Researcher: How does the starting minibinder sit on the target, a bacterial PilZ domain-containing protein?

Target: MEKTSQNKEKRKDTRVLISLPLLLQINENEAVYTGLTVDVSESGLLIQSFKDMPVDTRLNVEVLFPKGFELSNFHGVADVIWKYIYYWEDWEGYLYGLKFTQILDKERLMLKQLLSDSYFMNEAFLFDNPRHNVTSTVKVE

Starting design: MKKKKKELEKLIKKFKKLYEKLKKVAPEEEVEKVKKQFVFFLKFLEKMLKKAKKAGQSEEEIEELLDSFIKFMKMFIKKVEKRIKRKEKEKKK

Structure prediction before any mutation:
């Protein structure tokens, strides 16, 4: 039956629309910048920031999320894949697509917790805004 | 730096007023979650500043970092305002 184990396309990226603060450092031990996630997935982040950064910038990222009244986090290394300029009121800001290039195993566990439905039912509702779009971008093959 | 600290204090006061309005229109569970989010943002500020100092950022760089945080806090406050207005409209009906 399965000499070719199913050629599955596992385009399975769960994306969660949630605004979480994050800290960015272009090089380790260098200046810290800040941003907010727009969505989070196993493969990357969509973020907003007021810091101008070129595409291909490699970032050390730390995403912060609540657990009760305590602060939790995960870390990773991500590359800026694309960049879009937007304005909020009169402030010029940026949207960045980030793709993770390195996440240690323990950090992956924290990321998976963040993506789980039980976390969002209990902790994240108020960070998450019903502004999740059925983004019309999903029709790409 | 003093200006940004003063602006933060104004935002905290504004949130406190909005929080009182929210208590009038939303269930207690939702009110508590909004409070948790605000407290979480304040904890994020503390961590951000500690990390920036450890990285040796100048006062000017820290001030710009605070400016970004203030903008994000304003975005959060705006969301709370919109939620209150929506809730008020729903309760009126």
């Amino acid at each position: 039956m399965e000499k070719t184990s199913q050629n599955k396309e596992k385009r399975k990226d769960t994306r969660v629309l949630i605004s979480l603060p994050l800290l960015l450092q272009i090089n380790e031990n260098e200046a810290v910048y800040t941003g907010l996630t727009v969505d989070v997935s196993e493969s990357g982040l969509l973020i907003q920031s007021f810091k101008d950064m070129p595409v291909d910038t490699r970032l050390n990222v730390e995403v912060l999320f609540p657990k009760g009244f305590e602060l939790s986090n995960f870390h990773g290394v991500a590359d800026v894949i694309w960049k879009y300029i937007y304005y909020w009121e009169d402030w010029e800001g940026y949207l960045y697509g980030l793709k993770f290039t390195q996440i240690l195993d323990k950090e992956r566990l924290m990321l998976k917790q963040l993506l789980s439905d039980s976390y969002f039912m209990n902790e994240a509702f108020l960070f998450d805004n019903p502004r999740h779009n059925v983004t019309s971008t999903v029709k790409v093959e | 730096m003093k200006k940004k600290k003063k602006e933060l204090e104004k935002l905290i006061k504004k949130f406190k007023k909005l929080y009182e309005k929210l208590k009038k229109v939303a269930p207690e569970e939702e009110v508590e979650k909004v409070k948790k989010q605000f407290v979480f943002f304040l904890k994020f500020l503390e961590k951000m500043l500690k990390k920036a100092k450890k990285a040796g950022q100048s006062e000017e760089e820290i001030e710009e970092l605070l400016d970004s945080f203030i903008k994000f806090m304003k975005m959060f406050i705006k969301k709370v305002e919109k939620r209150i207005k929506r809730k008020e409209k729903e309760k009126k009906k």

Modeller: It rests on the target's strands and loops. On the binder's second helix, Phe40 and Phe44 cover the target's Pro21 and Leu64. On its third, Phe72 lies over the target's Thr34 to Leu36, Gln48 and Phe50. All structures and binding effects here are model predictions, and experiments might show otherwise.

Researcher: Would p.Met75Lys disrupt binding?

Modeller: No, predicted binding looks undisturbed. Methionine lies against the target's Phe50 and Trp88. Lysine leaves Phe50 but keeps Trp88 and hydrogen-bonds to Gln48, perhaps an even trade. The starting design remains the parent sequence, the best so far, on which each round builds.

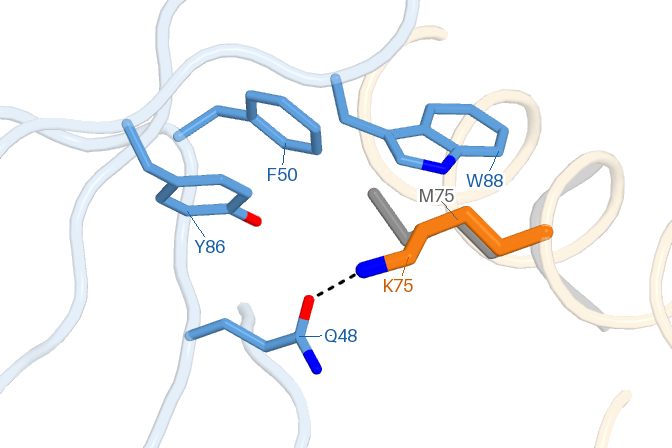
Close-up of p.Met75Lys, old side chain gray and new orange, with the target's Gln48, Phe50 and Trp88 in blue. The close-ups each come from a single predicted structure, whose polar contacts are dashed; the discussion ignores those that don't recur across predictions.

Researcher: Is p.Lys51His a help, a hindrance or neither?

Modeller: A predicted hindrance, so it is dropped. Histidine keeps the target's Val32 and adds Leu23, but the salt bridge to Glu62 becomes a hydrogen bond. Its shorter, mostly uncharged side chain may suit that acid less well. Binder Val34 and Lys43 also lose contacts.

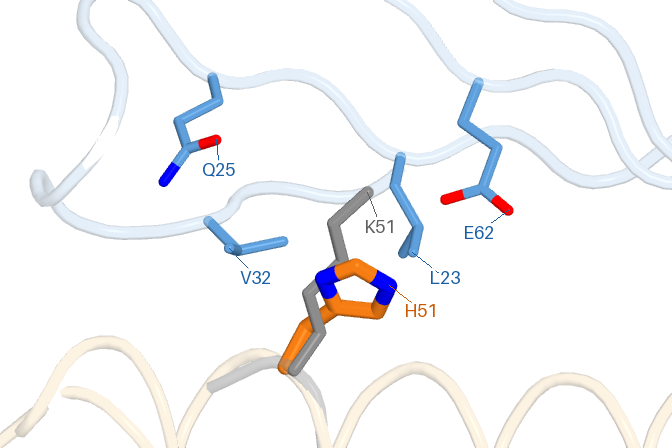
Close-up of p.Lys51His with the target's Leu23, Val32 and Glu62.

Researcher: Is p.Lys74Ser enhancing, neutral or detrimental for affinity?

Modeller: Neutral in the prediction, and not kept. Both side chains touch the target's Trp91, so lysine's length and charge seem dispensable here.

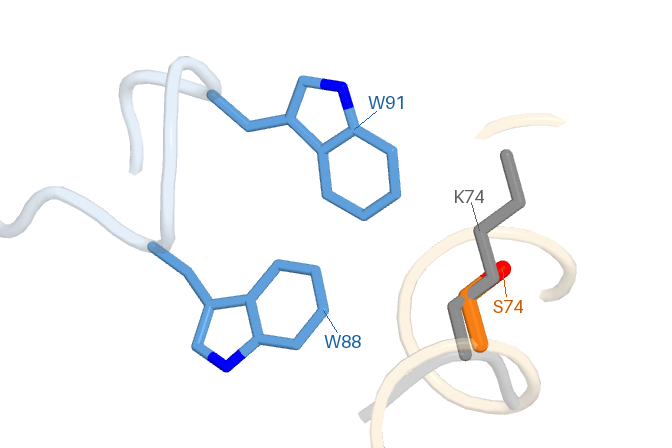
Close-up of p.Lys74Ser with the target's Trp88 and Trp91.

Researcher: What are p.Phe41Leu, p.Phe44Leu, p.Lys71Arg and p.Arg83Tyr together likely to do?

Modeller: Diminish predicted binding. Leu41 loses phenylalanine's hold on the target's Leu36 and Phe127, Leu44 loses Leu23, and Arg71 loses Trp91, while Tyr83 gains Phe125. Thinner hydrophobic packing may be the cost, but no single mutation can be blamed. The parent sequence stands.

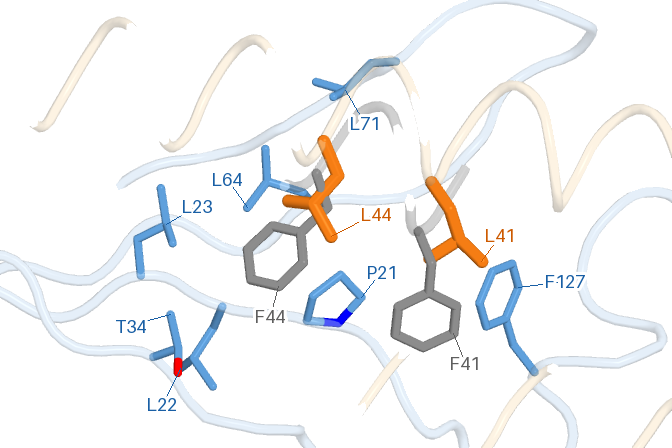
Close-up of p.Phe44Leu and p.Phe41Leu with the target's Pro21, Leu23, Leu64 and Phe127.

Researcher: How does a variant with p.Val34Trp, p.Phe41Gly, p.Lys43Tyr and p.Lys51Asp compare with the parent sequence?

Modeller: It is predicted to bind more weakly, and is discarded. The binder shifts, and positions 34 and 41 lose steady contact with the target's Leu126, Leu36 and Phe127. Tyr43 trades a hydrogen bond to Phe69's backbone for contact with Leu71. Asp51 puts a negative charge beside the target's Glu62, so repulsion may contribute.

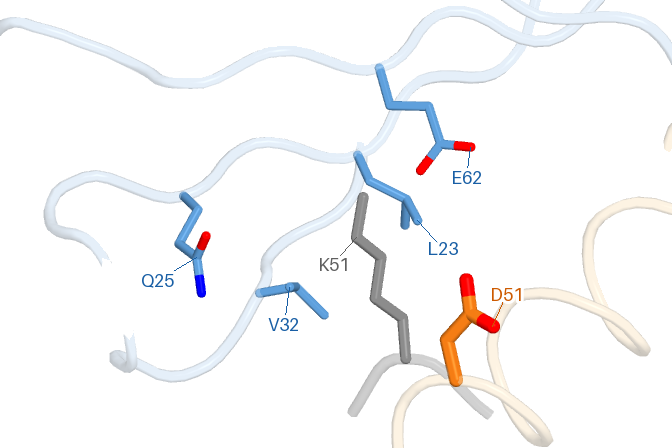
Close-up of p.Lys51Asp with the target's Val32 and Glu62.

Researcher: Would p.Met48Asp disrupt binding?

Modeller: Yes, severely in the prediction, so methionine stays. It nestles against the target's Leu23 and Thr34. Aspartate still touches Leu23 and hydrogen-bonds to Thr34, but that probably cannot repay the cost of stripping water from a charge on this largely nonpolar patch.

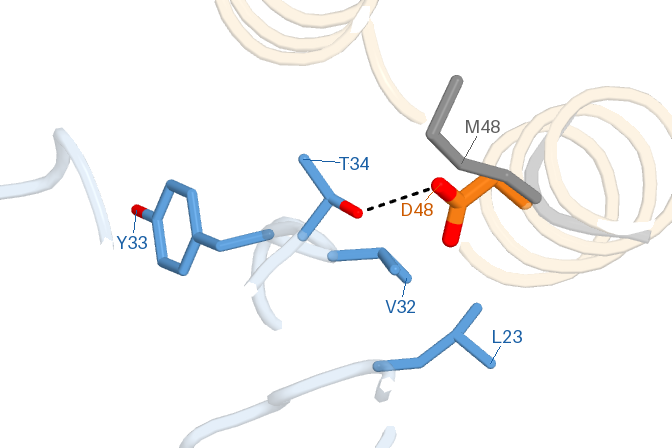
Close-up of p.Met48Asp with the target's Leu23 and Thr34.

Researcher: What's your verdict on p.Lys36Met, p.Phe44Tyr, p.Lys71Arg and p.Phe72Ala together?

Modeller: A large predicted hindrance, and none is kept. Met36 and Tyr44 retain their partners, and Arg71 adds the target's Trp88. Ala72, however, touches only Leu36, abandoning Thr34, Gly35, Gln48 and Phe50. The missing ring is a plausible cause, though this round doesn't isolate it.

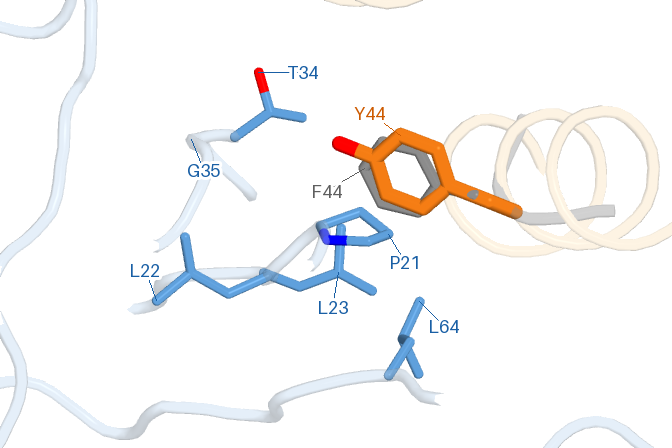
Close-up of p.Phe44Tyr with the target's Pro21, Leu23 and Leu64.

Researcher: How would you classify p.Phe40Tyr, p.Lys43Gly, p.Ala52Phe and p.Phe72Tyr combined?

Modeller: Strongly detrimental to predicted affinity. The binder can't be placed reliably, so there are no contacts to explain it. Hydroxyls on two closely packed rings, a helix-loosening glycine or extra bulk at 52 could each matter. The parent sequence is unchanged.

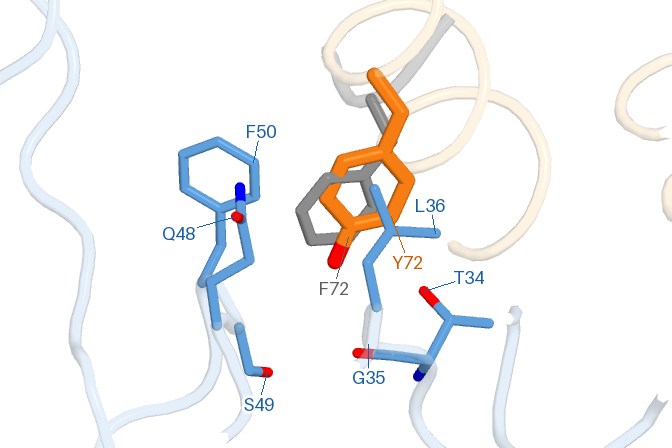
Close-up of p.Phe72Tyr with the target's Leu36, Gln48 and Phe50.

Researcher: What's p.Phe40Leu likely to do?

Modeller: Enhance predicted binding, making this the new parent sequence. Leucine keeps the target's Pro21, Leu64, Phe65 and Pro66, giving up Leu71. Binder Lys43 loses its hydrogen bond, but Lys33 reaches the target's Tyr119, Gln37 hydrogen-bonds to Ser19's backbone, and Phe44 gains Thr34. A smaller hydrophobic side chain may let the helix settle better.

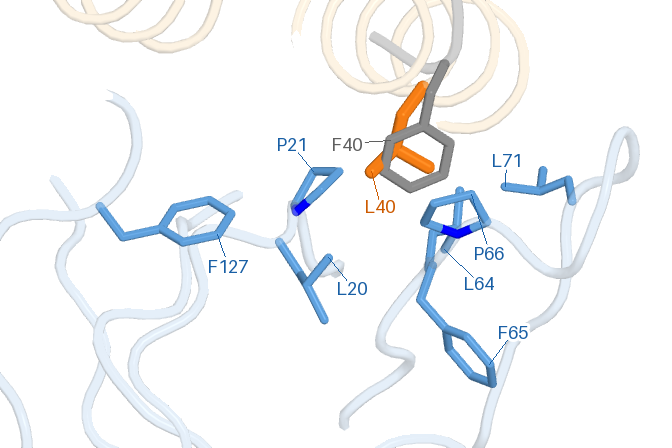
Close-up of p.Phe40Leu with the target's Pro21, Leu64, Phe65, Pro66 and Leu71.

Researcher: How does p.Gln57Met compare with that parent sequence?

Modeller: It is expected to bind about as well, and isn't adopted in this round. This binder loop position still touches the target's Ala31 and Val32. Losing glutamine's hydrogen bond to the Val32 backbone apparently costs little.

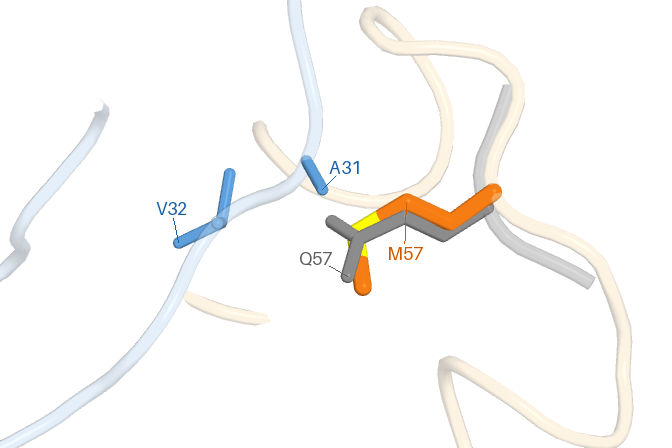
Close-up of p.Gln57Met with the target's Ala31 and Val32.

Researcher: Would p.Lys33Ala disrupt binding?

Modeller: No, predicted binding holds steady, and lysine stays. Alanine still touches the target's Glu123 but loses the salt bridge to it and the contacts with Tyr119. Those interactions seem to add little, perhaps because water competes for them.

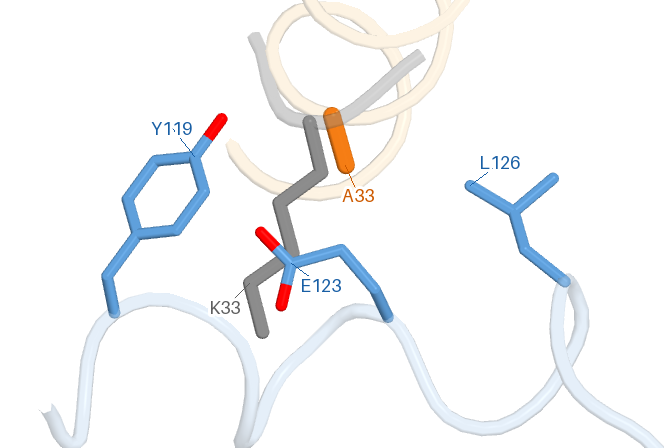
Close-up of p.Lys33Ala with the target's Tyr119 and Glu123.

Researcher: Do p.Leu40Met, p.Ala55Ser, p.Lys78Gln and p.Lys79Ile together help, hinder or neither?

Modeller: They hinder predicted binding and are dropped. Met40 exchanges the target's Leu64 for Leu20 and Leu71, while position 55 still only grazes the target. Gln78 and Ile79 give up salt bridges to the target's Glu89 and Asp128, gaining hydrogen bonds and aromatic neighbours respectively. Lost charge pairing or a poorer fit at 40 could be responsible.

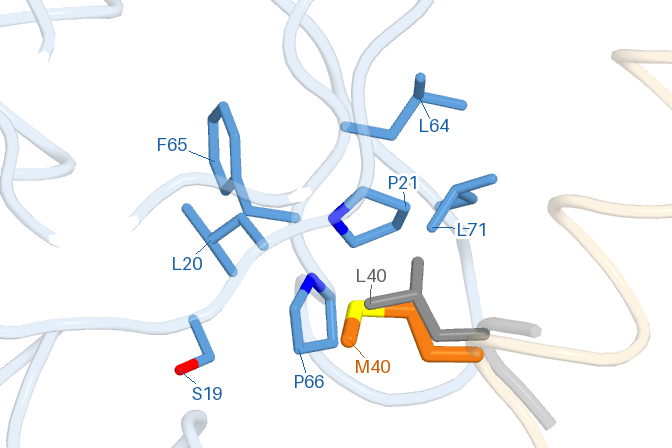
Close-up of p.Leu40Met with the target's Leu20, Pro21, Leu64 and Leu71.

Researcher: How would you classify p.Leu65Phe?

Modeller: Strongly detrimental in the prediction, so leucine stays. This third-helix position moves from the target's Tyr33 to Thr34, while binder Leu40, Lys47 and Met48 lose the target's Leu64, Leu23 and Thr34 respectively. The bulkier ring may disturb the seating of the neighbouring helix.

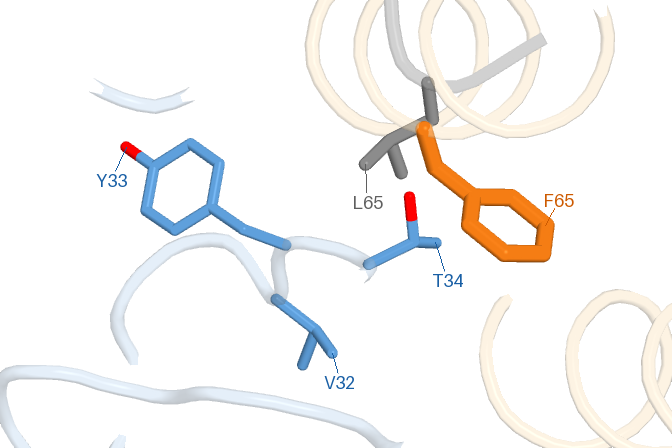
Close-up of p.Leu65Phe with the target's Tyr33 and Thr34.

Researcher: What are p.Phe44Leu, p.Gln57Met, p.Lys79His and p.Arg83Leu likely to do together?

Modeller: Enhance predicted binding, and all four enter the parent sequence. Leu44 keeps the ring's partners, the target's Pro21 to Leu23, Thr34 and Leu64, and Met57 stays on Ala31 and Val32. His79 leaves the target's Leu126 and Asp128 to touch Phe127 and hydrogen-bond to Glu123's backbone, while Leu83 moves from Phe125 to Glu123. Binder Glu32, Lys33 and Val34 gain contacts too.

A better fit around the target's 119 to 127 stretch may explain it, but no mutation earns sole credit: Met57 alone was neutral, and Leu44 appeared in a losing combination. Binder Lys51 also loses its salt bridge to the target's Glu62, so that pairing seems not to be essential.

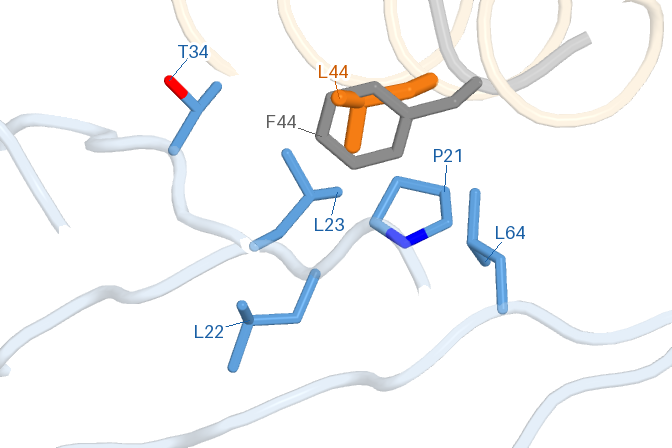
Close-up of p.Phe44Leu with the target's Pro21, Leu22, Leu23, Thr34 and Leu64.

Researcher: How does p.Lys36Leu compare with this parent sequence?

Modeller: Its predicted binding is about the same, so it isn't kept. Leucine retains the target's Pro66 but loses the hydrogen bond to Gly68's backbone, which appears expendable.

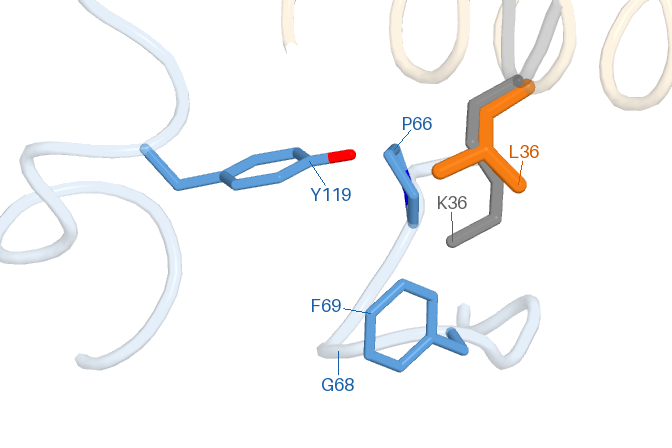
Close-up of p.Lys36Leu with the target's Pro66 and Gly68.

Researcher: Would p.Glu30Thr disrupt binding?

Modeller: No, predicted binding is essentially unchanged, and glutamate stays. It only brushes the target's Asn122, whereas threonine hydrogen-bonds to it, and binder Lys87 gains a salt bridge to the target's Glu123. These polar additions may be too exposed to matter.

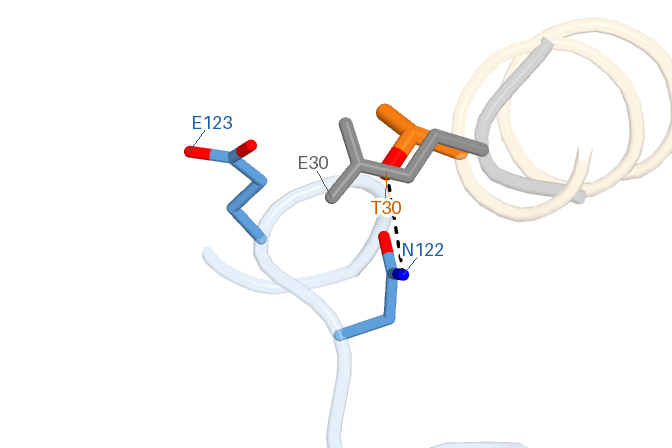
Close-up of p.Glu30Thr with the target's Asn122 and Glu123.

Researcher: Which design is best overall?

Modeller: The one carrying p.Phe40Leu, p.Phe44Leu, p.Gln57Met, p.Lys79His and p.Arg83Leu. It is predicted to bind far better than the start, with a confidently modelled interface.

Final design: MKKKKKELEKLIKKFKKLYEKLKKVAPEEEVEKVKKQFVLFLKLLEKMLKKAKKAGMSEEEIEELLDSFIKFMKMFIKHVEKLIKRKEKEKKK

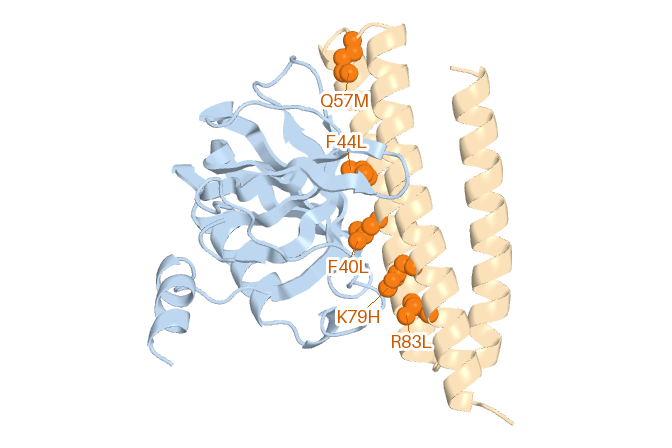
The final complex, target pale blue and binder pale orange, with side chains that differ from the start as orange spheres.

Researcher: What does this target want from a binder?

Modeller: The predictions favor hydrophobic side chains of the right size. Binder Leu40 and Leu44 cover the target's Pro21 and Leu64, Met48 meets Thr34, and Leu65 fits against Val32 and Tyr33. Phe41 rests on the target's Leu36 and Phe127, and Phe72 on Leu36 and Phe50. Both rings look worth keeping, though they were only changed in combinations.

Around that core, the predictions favor lysine at binder position 51, near the target's acidic Glu62, and support His79 and Leu83 as part of a group. Binder positions 30, 33, 36, 57, 74 and 75 tolerate the single swaps tried. Avoid an acid at 48, a bulky ring at 65 and histidine or probably aspartate at 51, and don't expect an added hydrogen bond alone to improve predicted binding.